The starting design is a helical minibinder of 82 residues that lays its first helix across the strands of a bacterial DUF2283 domain-containing protein.

Target sequence: MKIYYDKDVDAAYIRLSDENPSGVVEISEGINIDTTDKGEIVGIEILDASKKFPLRSLFSCEFDSELLLSKT

Starting binder sequence: QNEKEYSEEELKKRLLPYLFYAMVELEEQGKDKELYEKVSKAYESLKKGDYDLETLKDVFDIIAKQLNKRFDRAFEEFAKLQ

This is the structural model for those sequences.
């Protein structure tokens, strides 16, 4: 997983796959999903990222499913 | 002459994200270094305010045709400014 952030534009991109996207779906204003032709997710485009979530979330990642279940 | 709807700063705001996403896409593809350089140069020139509108138009047309249909929106926004 690669995360791109451009502070001058306040745009984030979360790359979830090494496939090339062939389409895009807007799920809400400023949030788009890049997809393959089969609907597989390639990446997430987030405009005005600082207005949508705390940017520090881009620097924090938790992988343990037991940890996720035990967190409040 | 038609009145301009966008200041230089609003033009940056509307178009820079598309150039950023195009550079990310080209980096992930890893095979069109010349196009990446064109997009990167357009990004920097637009950010600095020393851009050429004809060059920007060409870059958006190319990325819409060669990368992903979502860049069609960028081309439509740019066409409104003409």
């Amino acid at each position: 997983m690669k995360i791109y952030y451009d502070k001058d534009v306040d745009a984030a991109y979360i790359r979830l796959s090494d496939e090339n996207p062939s389409g895009v779906v807007e799920i809400s204003e400023g949030i788009n999903i890049d997809t393959t032709d089969k609907g597989e997710i390639v990446g997430i485009e987030i405009l005005d990222a600082s207005k949508k979530f705390p940017l520090r979330s881009l620097f924090s990642c938790e992988f343990d499913s037991e940890l996720l279940l035990s967190k409040t | 002459q038609n009145e301009k709807e966008y200041s230089e700063e609003e033009l940056k705001k509307r178009l820079l994200p598309y150039l950023f996403y195009a550079m990310v896409e080209l980096e992930e593809q890893g095979k069109d270094k010349e196009l990446y350089e064109k997009v990167s140069k357009a990004y920097e020139s637009l950010k600095k305010g020393d851009y050429d509108l004809e060059t920007l138009k060409d870059v958006f047309d190319i990325i819409a045709k060669q990368l992903n249909k979502r860049f069609d929106r960028a081309f439509e926004e740019f066409a409104k400014l003409q």

Structures and outcomes here are all in silico predictions, based on how a model rates the interface, and none is measured.

On helix 1, the binder's L16 and P17 rest on target V9, and F20, Y21 and V24 cover a strand surface that includes target Y4, A11, Y13 and L47. Charged residues surround this patch: binder E25 and E28 pair with target R15, binder K47 with target D8, and binder R70 with target D34 and E45. Substitutions always refer to the binder, and each design is compared with the baseline, the best design up to that point.

The first design carries E28Q and K47A, and its predicted affinity is lower. In the loop after helix 1, E28 forms salt bridges with target K2 and R15 and a hydrogen bond to target Y4, whereas neutral glutamine only leans on R15. On helix 2, alanine gives up the lysine's pairing with target D8. Lost charge pairing is a likely cause, though either site could be responsible.

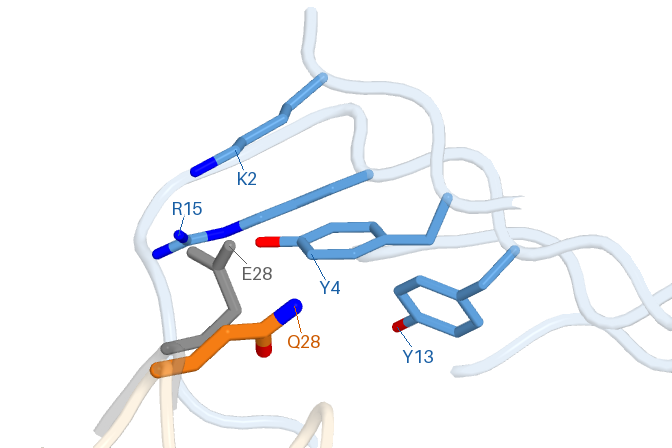
E28Q beside target K2, Y4, Y13 and R15, with the old side chain in gray, the new one in orange and target residues in blue. Throughout, dashed lines are the polar contacts of just the one model drawn; a bond that most other predictions lack is treated as absent in the text.

With P17D and R70K, predicted affinity decreases sharply, and the model cannot place the binder reliably. Aspartate brings a charge to where P17 meets the hydrophobic target V9 and L47. Lysine keeps the charge of R70 but may bridge target D34 and E45 less well than arginine's broad tip.

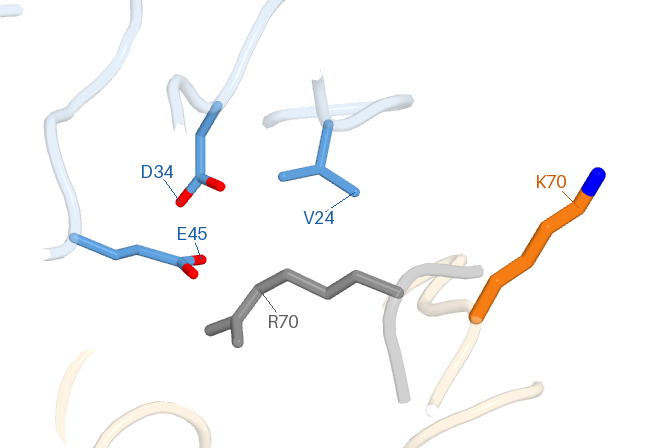
R70K, laid onto the baseline pose, with target V24, D34 and E45.

A design combining Y21W, E25G and L67A underperforms in silico, again with an uncertain binding mode. Tryptophan may be too large for the tyrosine's place against target Y13, E45 and L47. Glycine removes the salt bridge to target R15 and tends to loosen a helix. L67, on helix 3, has no lasting contact with the target, so any effect there is probably indirect.

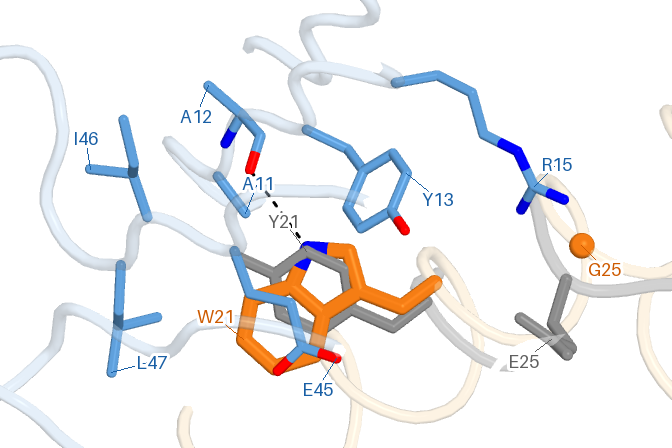
Y21W and E25G with target A11, A12, Y13, R15, E45, I46 and L47.

F20H, E25D and E28Q together give a much lower predicted affinity, and no dependable pose emerges. Histidine is smaller and more polar than the phenylalanine lying over target Y4, Y5, D6 and A11. The other substitutions shorten one acidic partner of target R15 and neutralize another, so both packing and charge pairing may suffer.

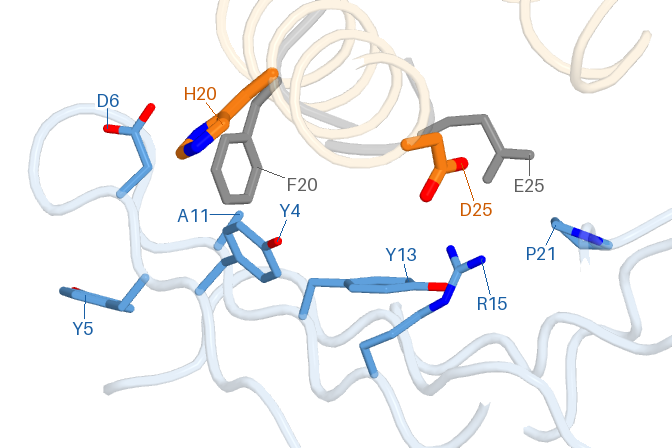
F20H and E25D, laid onto the baseline pose, with target Y4, Y5, D6, A11, Y13, R15 and P21.

Predicted affinity increases with Y21F, V24A and Y36F, and this design becomes the baseline. F21 loses the tyrosine's hydrogen bond to the backbone of target I46, but keeps its packing on Y13, E45 and L47 and adds A11. The smaller A24 still touches target Y4 and Y13, and binder F20 now reaches target A12. Trimming these side chains may let the helix sit more snugly on the strands. Position 36, on helix 2, stays out of contact.

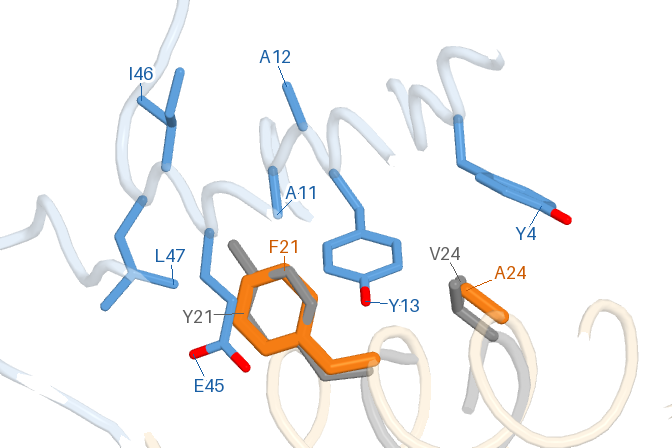
Y21F and V24A with target Y4, A11, A12, Y13, E45, I46 and L47.

E28D on its own lowers predicted affinity. Aspartate keeps the salt bridge to target K2 and forms one with R15, but loses the glutamate's hydrogen bond and packing with target Y4. Binder A24 also slips off target Y13. In this pose, reach seems to matter as well as charge.

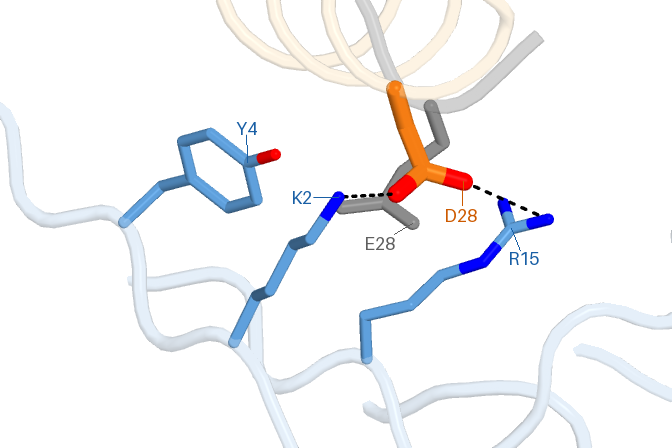
E28D with target K2, Y4 and R15.

The pair Q66E and K69M underperforms the baseline in silico. Position 66, on helix 3, has no lasting target contact either way, and loop position 69 merely grazes target S22 as lysine and E45 as methionine. Nearby, binder N68 loses its hydrogen bond to the backbone of target P21, and binder R70 lets go of target D34. Making this segment more negative beside an acidic patch may be what unsettles it.

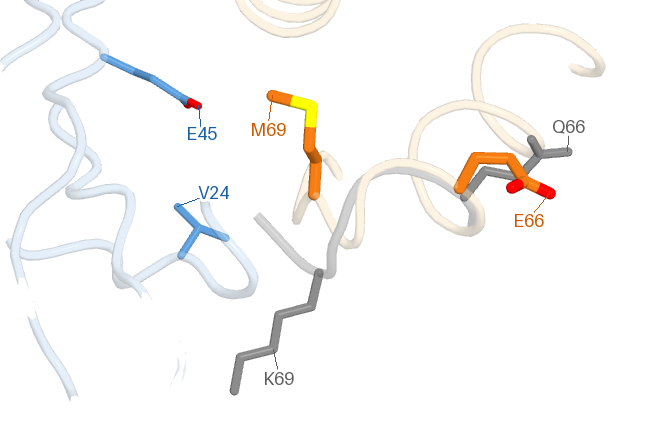
K69M and Q66E with target V24 and E45, the old binder laid onto the new pose.

When L16I, F20L and R73K are combined, predicted affinity is far lower and the binder's placement becomes uncertain. Leucine is hydrophobic but lacks the flat ring that F20 spreads over the target's strands. Isoleucine changes the shape presented to target V9, and lysine on helix 4 may not reproduce the hydrogen bond from R73 to target N32. Their separate effects are unknown.

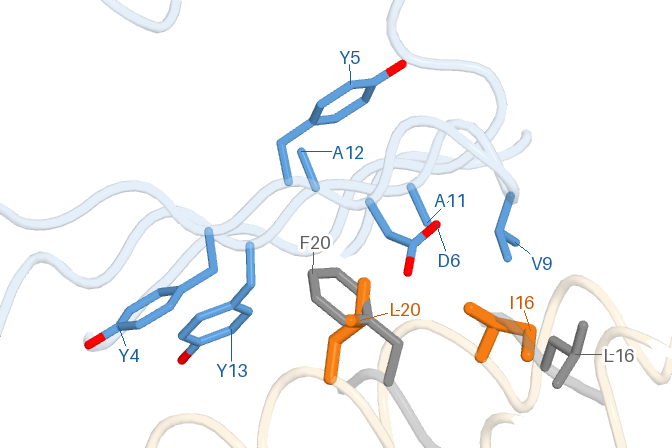
F20L and L16I with target Y4, Y5, D6, V9, A11, A12 and Y13.

The design with P17A and E25R outperforms the baseline in silico and replaces it. The pose shifts, and A17 only brushes the target's V9 and L47, where proline packed, along with A11. R25 gives up the glutamate's salt bridge to target R15, but lies along target Y13, P21 and V42 and hydrogen-bonds to Y13 and the backbones of S17, E19 and V42. Arginine suits backbone carbonyls, which may outweigh the like charge of R15 close by. Binder K4 and Y6 now engage target E29, while binder E28 leaves target K2 and Y4. The gain belongs to the pair, since neither substitution is tested alone.

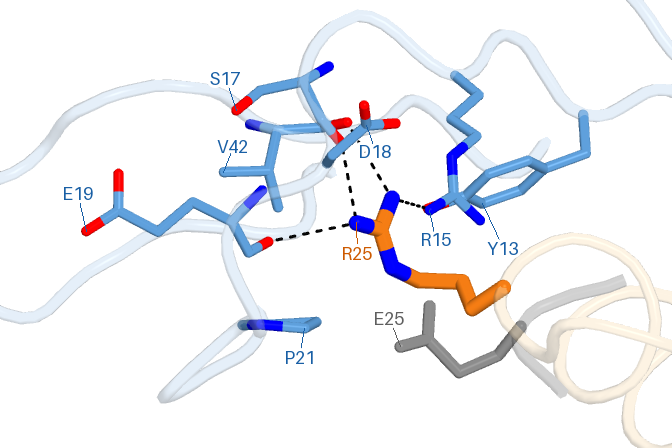
E25R with target Y13, R15, S17, D18, E19, P21 and V42.

R14K leaves predicted affinity essentially unchanged, and the baseline keeps its arginine. On helix 1, R14 pairs with target E29 and rests on target L47, while lysine makes no persistent contact. These interactions appear to contribute little.

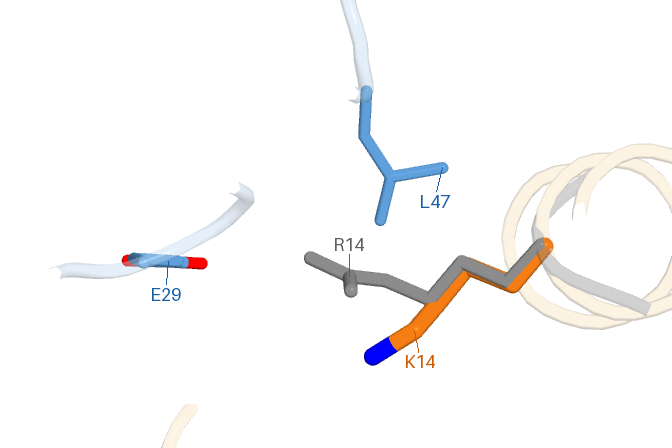
R14K with target E29 and L47.

Predicted affinity decreases with F21Y and R70E. Tyrosine regains its hydrogen bond to the backbone of target I46 but no longer packs on L47. R70 only skims target V24 in this baseline, and glutamate makes no stable contact, yet the neighboring binder K69 loses its salt bridge to target E45. Either the returning hydroxyl or an added acid near the target's acidic patch could explain the drop.

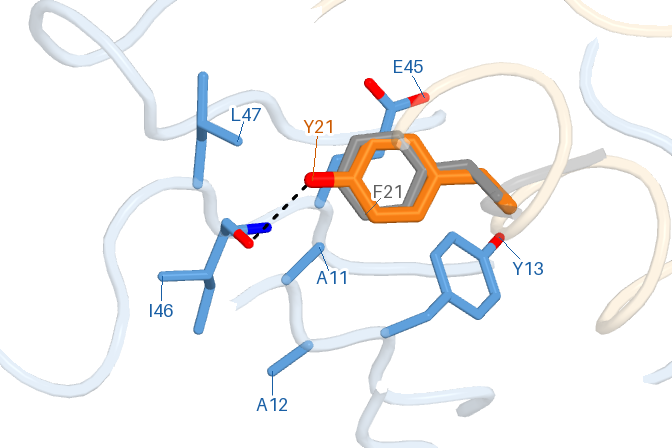
F21Y with target A11, A12, Y13, E45, I46 and L47.

L26Q, L67R and R70V also yield a lower predicted affinity. Positions 26 and 70 lose contacts that were already marginal, while R67 packs on target V24 and pairs with D34 and E45. Binder R25 turns toward those same acids, abandoning its hydrogen bonds to target Y13 and the S17 backbone. The new salt bridges may not repay that rearrangement, and replacing leucines with polar residues could also disturb the binder's own packing.

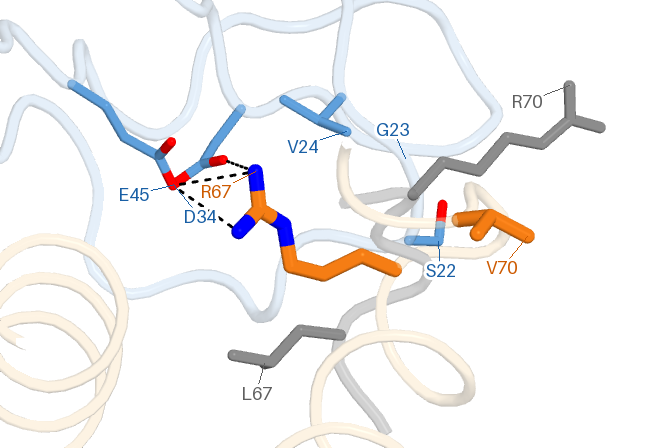
L67R and R70V with target S22, G23, V24, D34 and E45, the old binder laid onto the new pose.

With R25K and N68F, the binder underperforms in silico. Lysine still lies against target Y13, but pairs with D34 and E45 in place of the arginine's hydrogen bonds to Y13 and the S17, E19 and V42 backbones. F68 trades the asparagine's hydrogen bond to the target P21 backbone for packing on target V24. Binder E28 recovers target K2 and Y4, but binder K69 loses target E45. The results suggest that positive charge alone does not replace the lost hydrogen bonds.

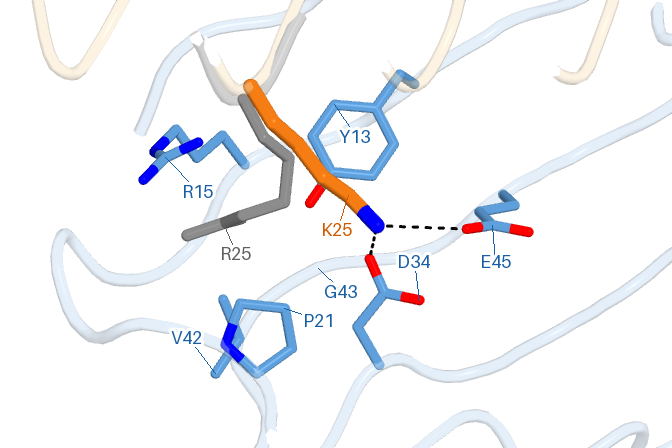
R25K with target Y13, R15, P21, D34, V42, G43 and E45.

Predicted affinity is higher with F71R alone, and the substitution is carried forward. This loop position has no sustained target contact as phenylalanine, but as arginine it forms a salt bridge with target E45. It appears to complement the acidic patch while leaving binder R25 in place.

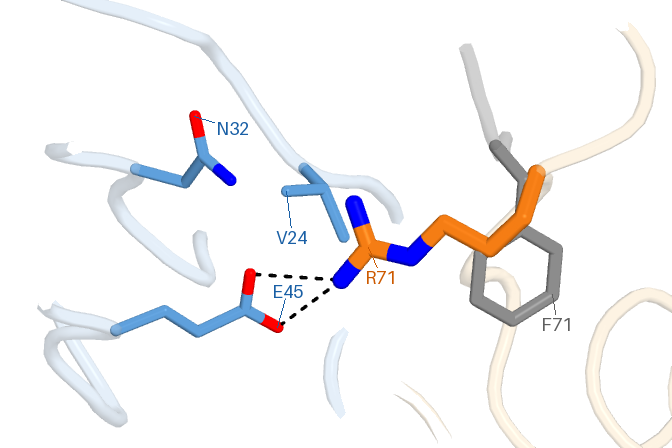
F71R with target V24, N32 and E45.

The single substitution F20Y causes a large decrease in predicted affinity. Tyrosine hydrogen-bonds to the backbone of target Y5 and still touches Y5 and D6, but loses the phenylalanine's packing on Y4, A11 and A12. Binder F21 also comes off target L47, and binder A24 off target Y13. Accommodating the hydroxyl seems to displace the ring and its neighbors. Together with the histidine and leucine designs, this points to a close fit for phenylalanine.

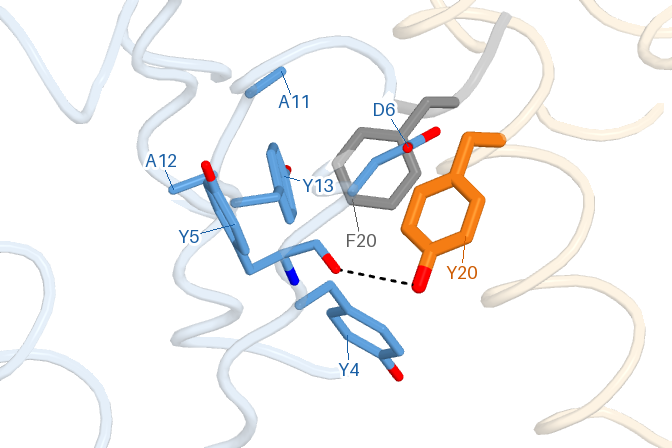
F20Y with target Y4, Y5, D6, A11, A12 and Y13.

A24Y with R25Y underperforms by a wide margin in silico. Y24 keeps contact with target Y4 but loses the alanine's packing on Y13 and its backbone hydrogen bond to R15. Y25 rests on target R15 and P21 without the arginine's side-chain hydrogen bonds. The bulky rings may hold this end of the helix away from the strands.

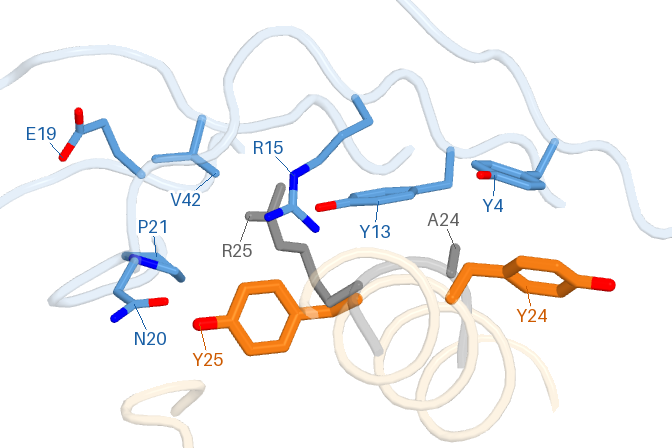
R25Y and A24Y with target Y4, Y13, R15, E19, N20, P21 and V42.

For A24E alone, predicted affinity is much lower. Like tyrosine, glutamate retains only target Y4, losing Y13 and the backbone bond to R15. Farther away, binder K13 loses target V9 and D48, and binder Y6 loses target E29. A long, charged side chain probably fits poorly against the target's tyrosines and shifts the whole helix.

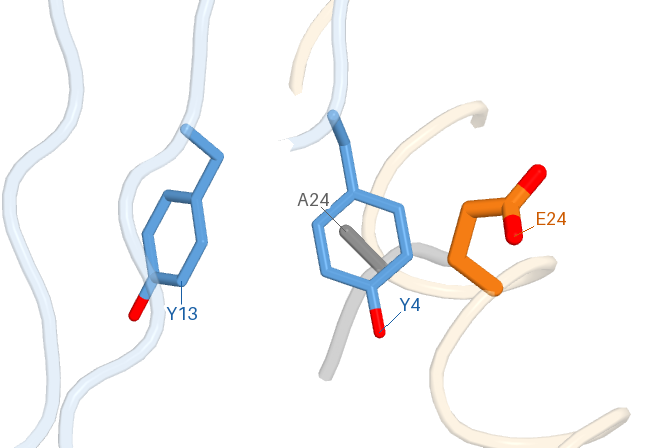
A24E with target Y4 and Y13.

Combining K13E, Q66E and N68K decreases predicted affinity steeply. On helix 1, E13 loses the lysine's salt bridge to target D48 and only grazes V9. E66 and K68 just brush target S22, giving up the hydrogen bonds that Q66 and N68 make with target N20 and P21. Binder R25 again swings toward target D34 and E45. Losses on both sides of the central patch probably add up.

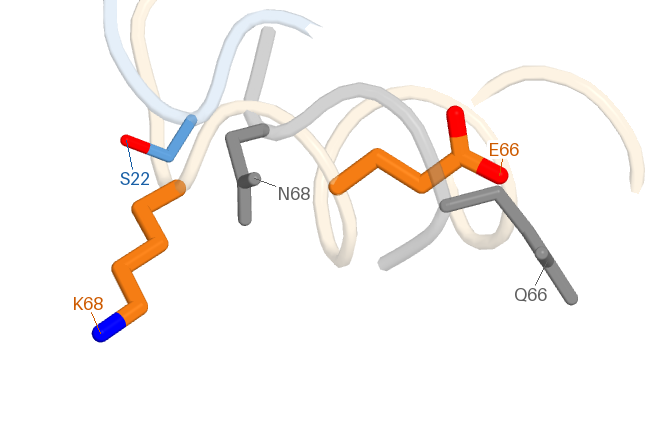
N68K and Q66E with target S22, the old binder laid onto the new pose.

The best design overall is the baseline established by F71R, which also carries P17A, Y21F, V24A, E25R and Y36F. Its predicted affinity is far higher than the starting design's, and its interface is modelled with confidence.

Final binder sequence: QNEKEYSEEELKKRLLAYLFFAMARLEEQGKDKELFEKVSKAYESLKKGDYDLETLKDVFDIIAKQLNKRRDRAFEEFAKLQ

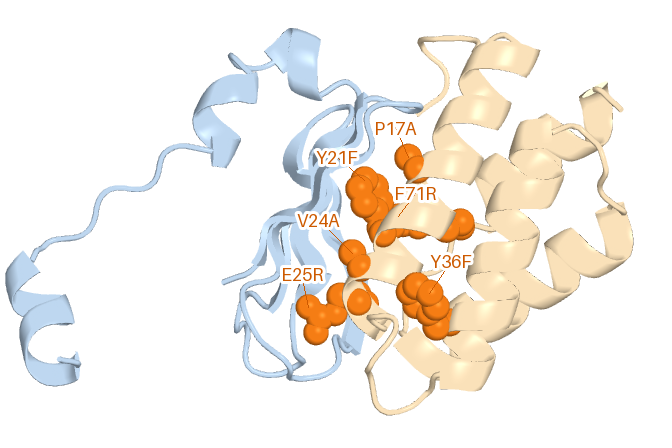
The final complex, with the target in pale blue, the binder in pale orange and side chains that differ from the start as orange spheres.

For this target, the predictions favor a helix that fits closely on the strand surface around target Y4, A11, Y13 and L47. Binder position 20 needs phenylalanine, and position 24 does best with a small nonpolar residue such as alanine. Phenylalanine at 21 and arginine at 25, the latter reaching target Y13 and the backbones of S17, E19 and V42, are also favored, although their support comes from combined substitutions.

Around that core, the predictions favor positive residues facing the target's acids: binder K69 and R71 toward target D34 and E45, binder K13 toward target D48, and binder K47 toward target D8. Binder N68 is worth keeping for its hydrogen bond to the target P21 backbone, while position 14 tolerates lysine or arginine. The changes to avoid are a hydroxyl at 20, bulk or charge at 24, added acids at 66 or 70, and new hydrogen bonds or salt bridges that come at the cost of the central packing or the placement of binder R25.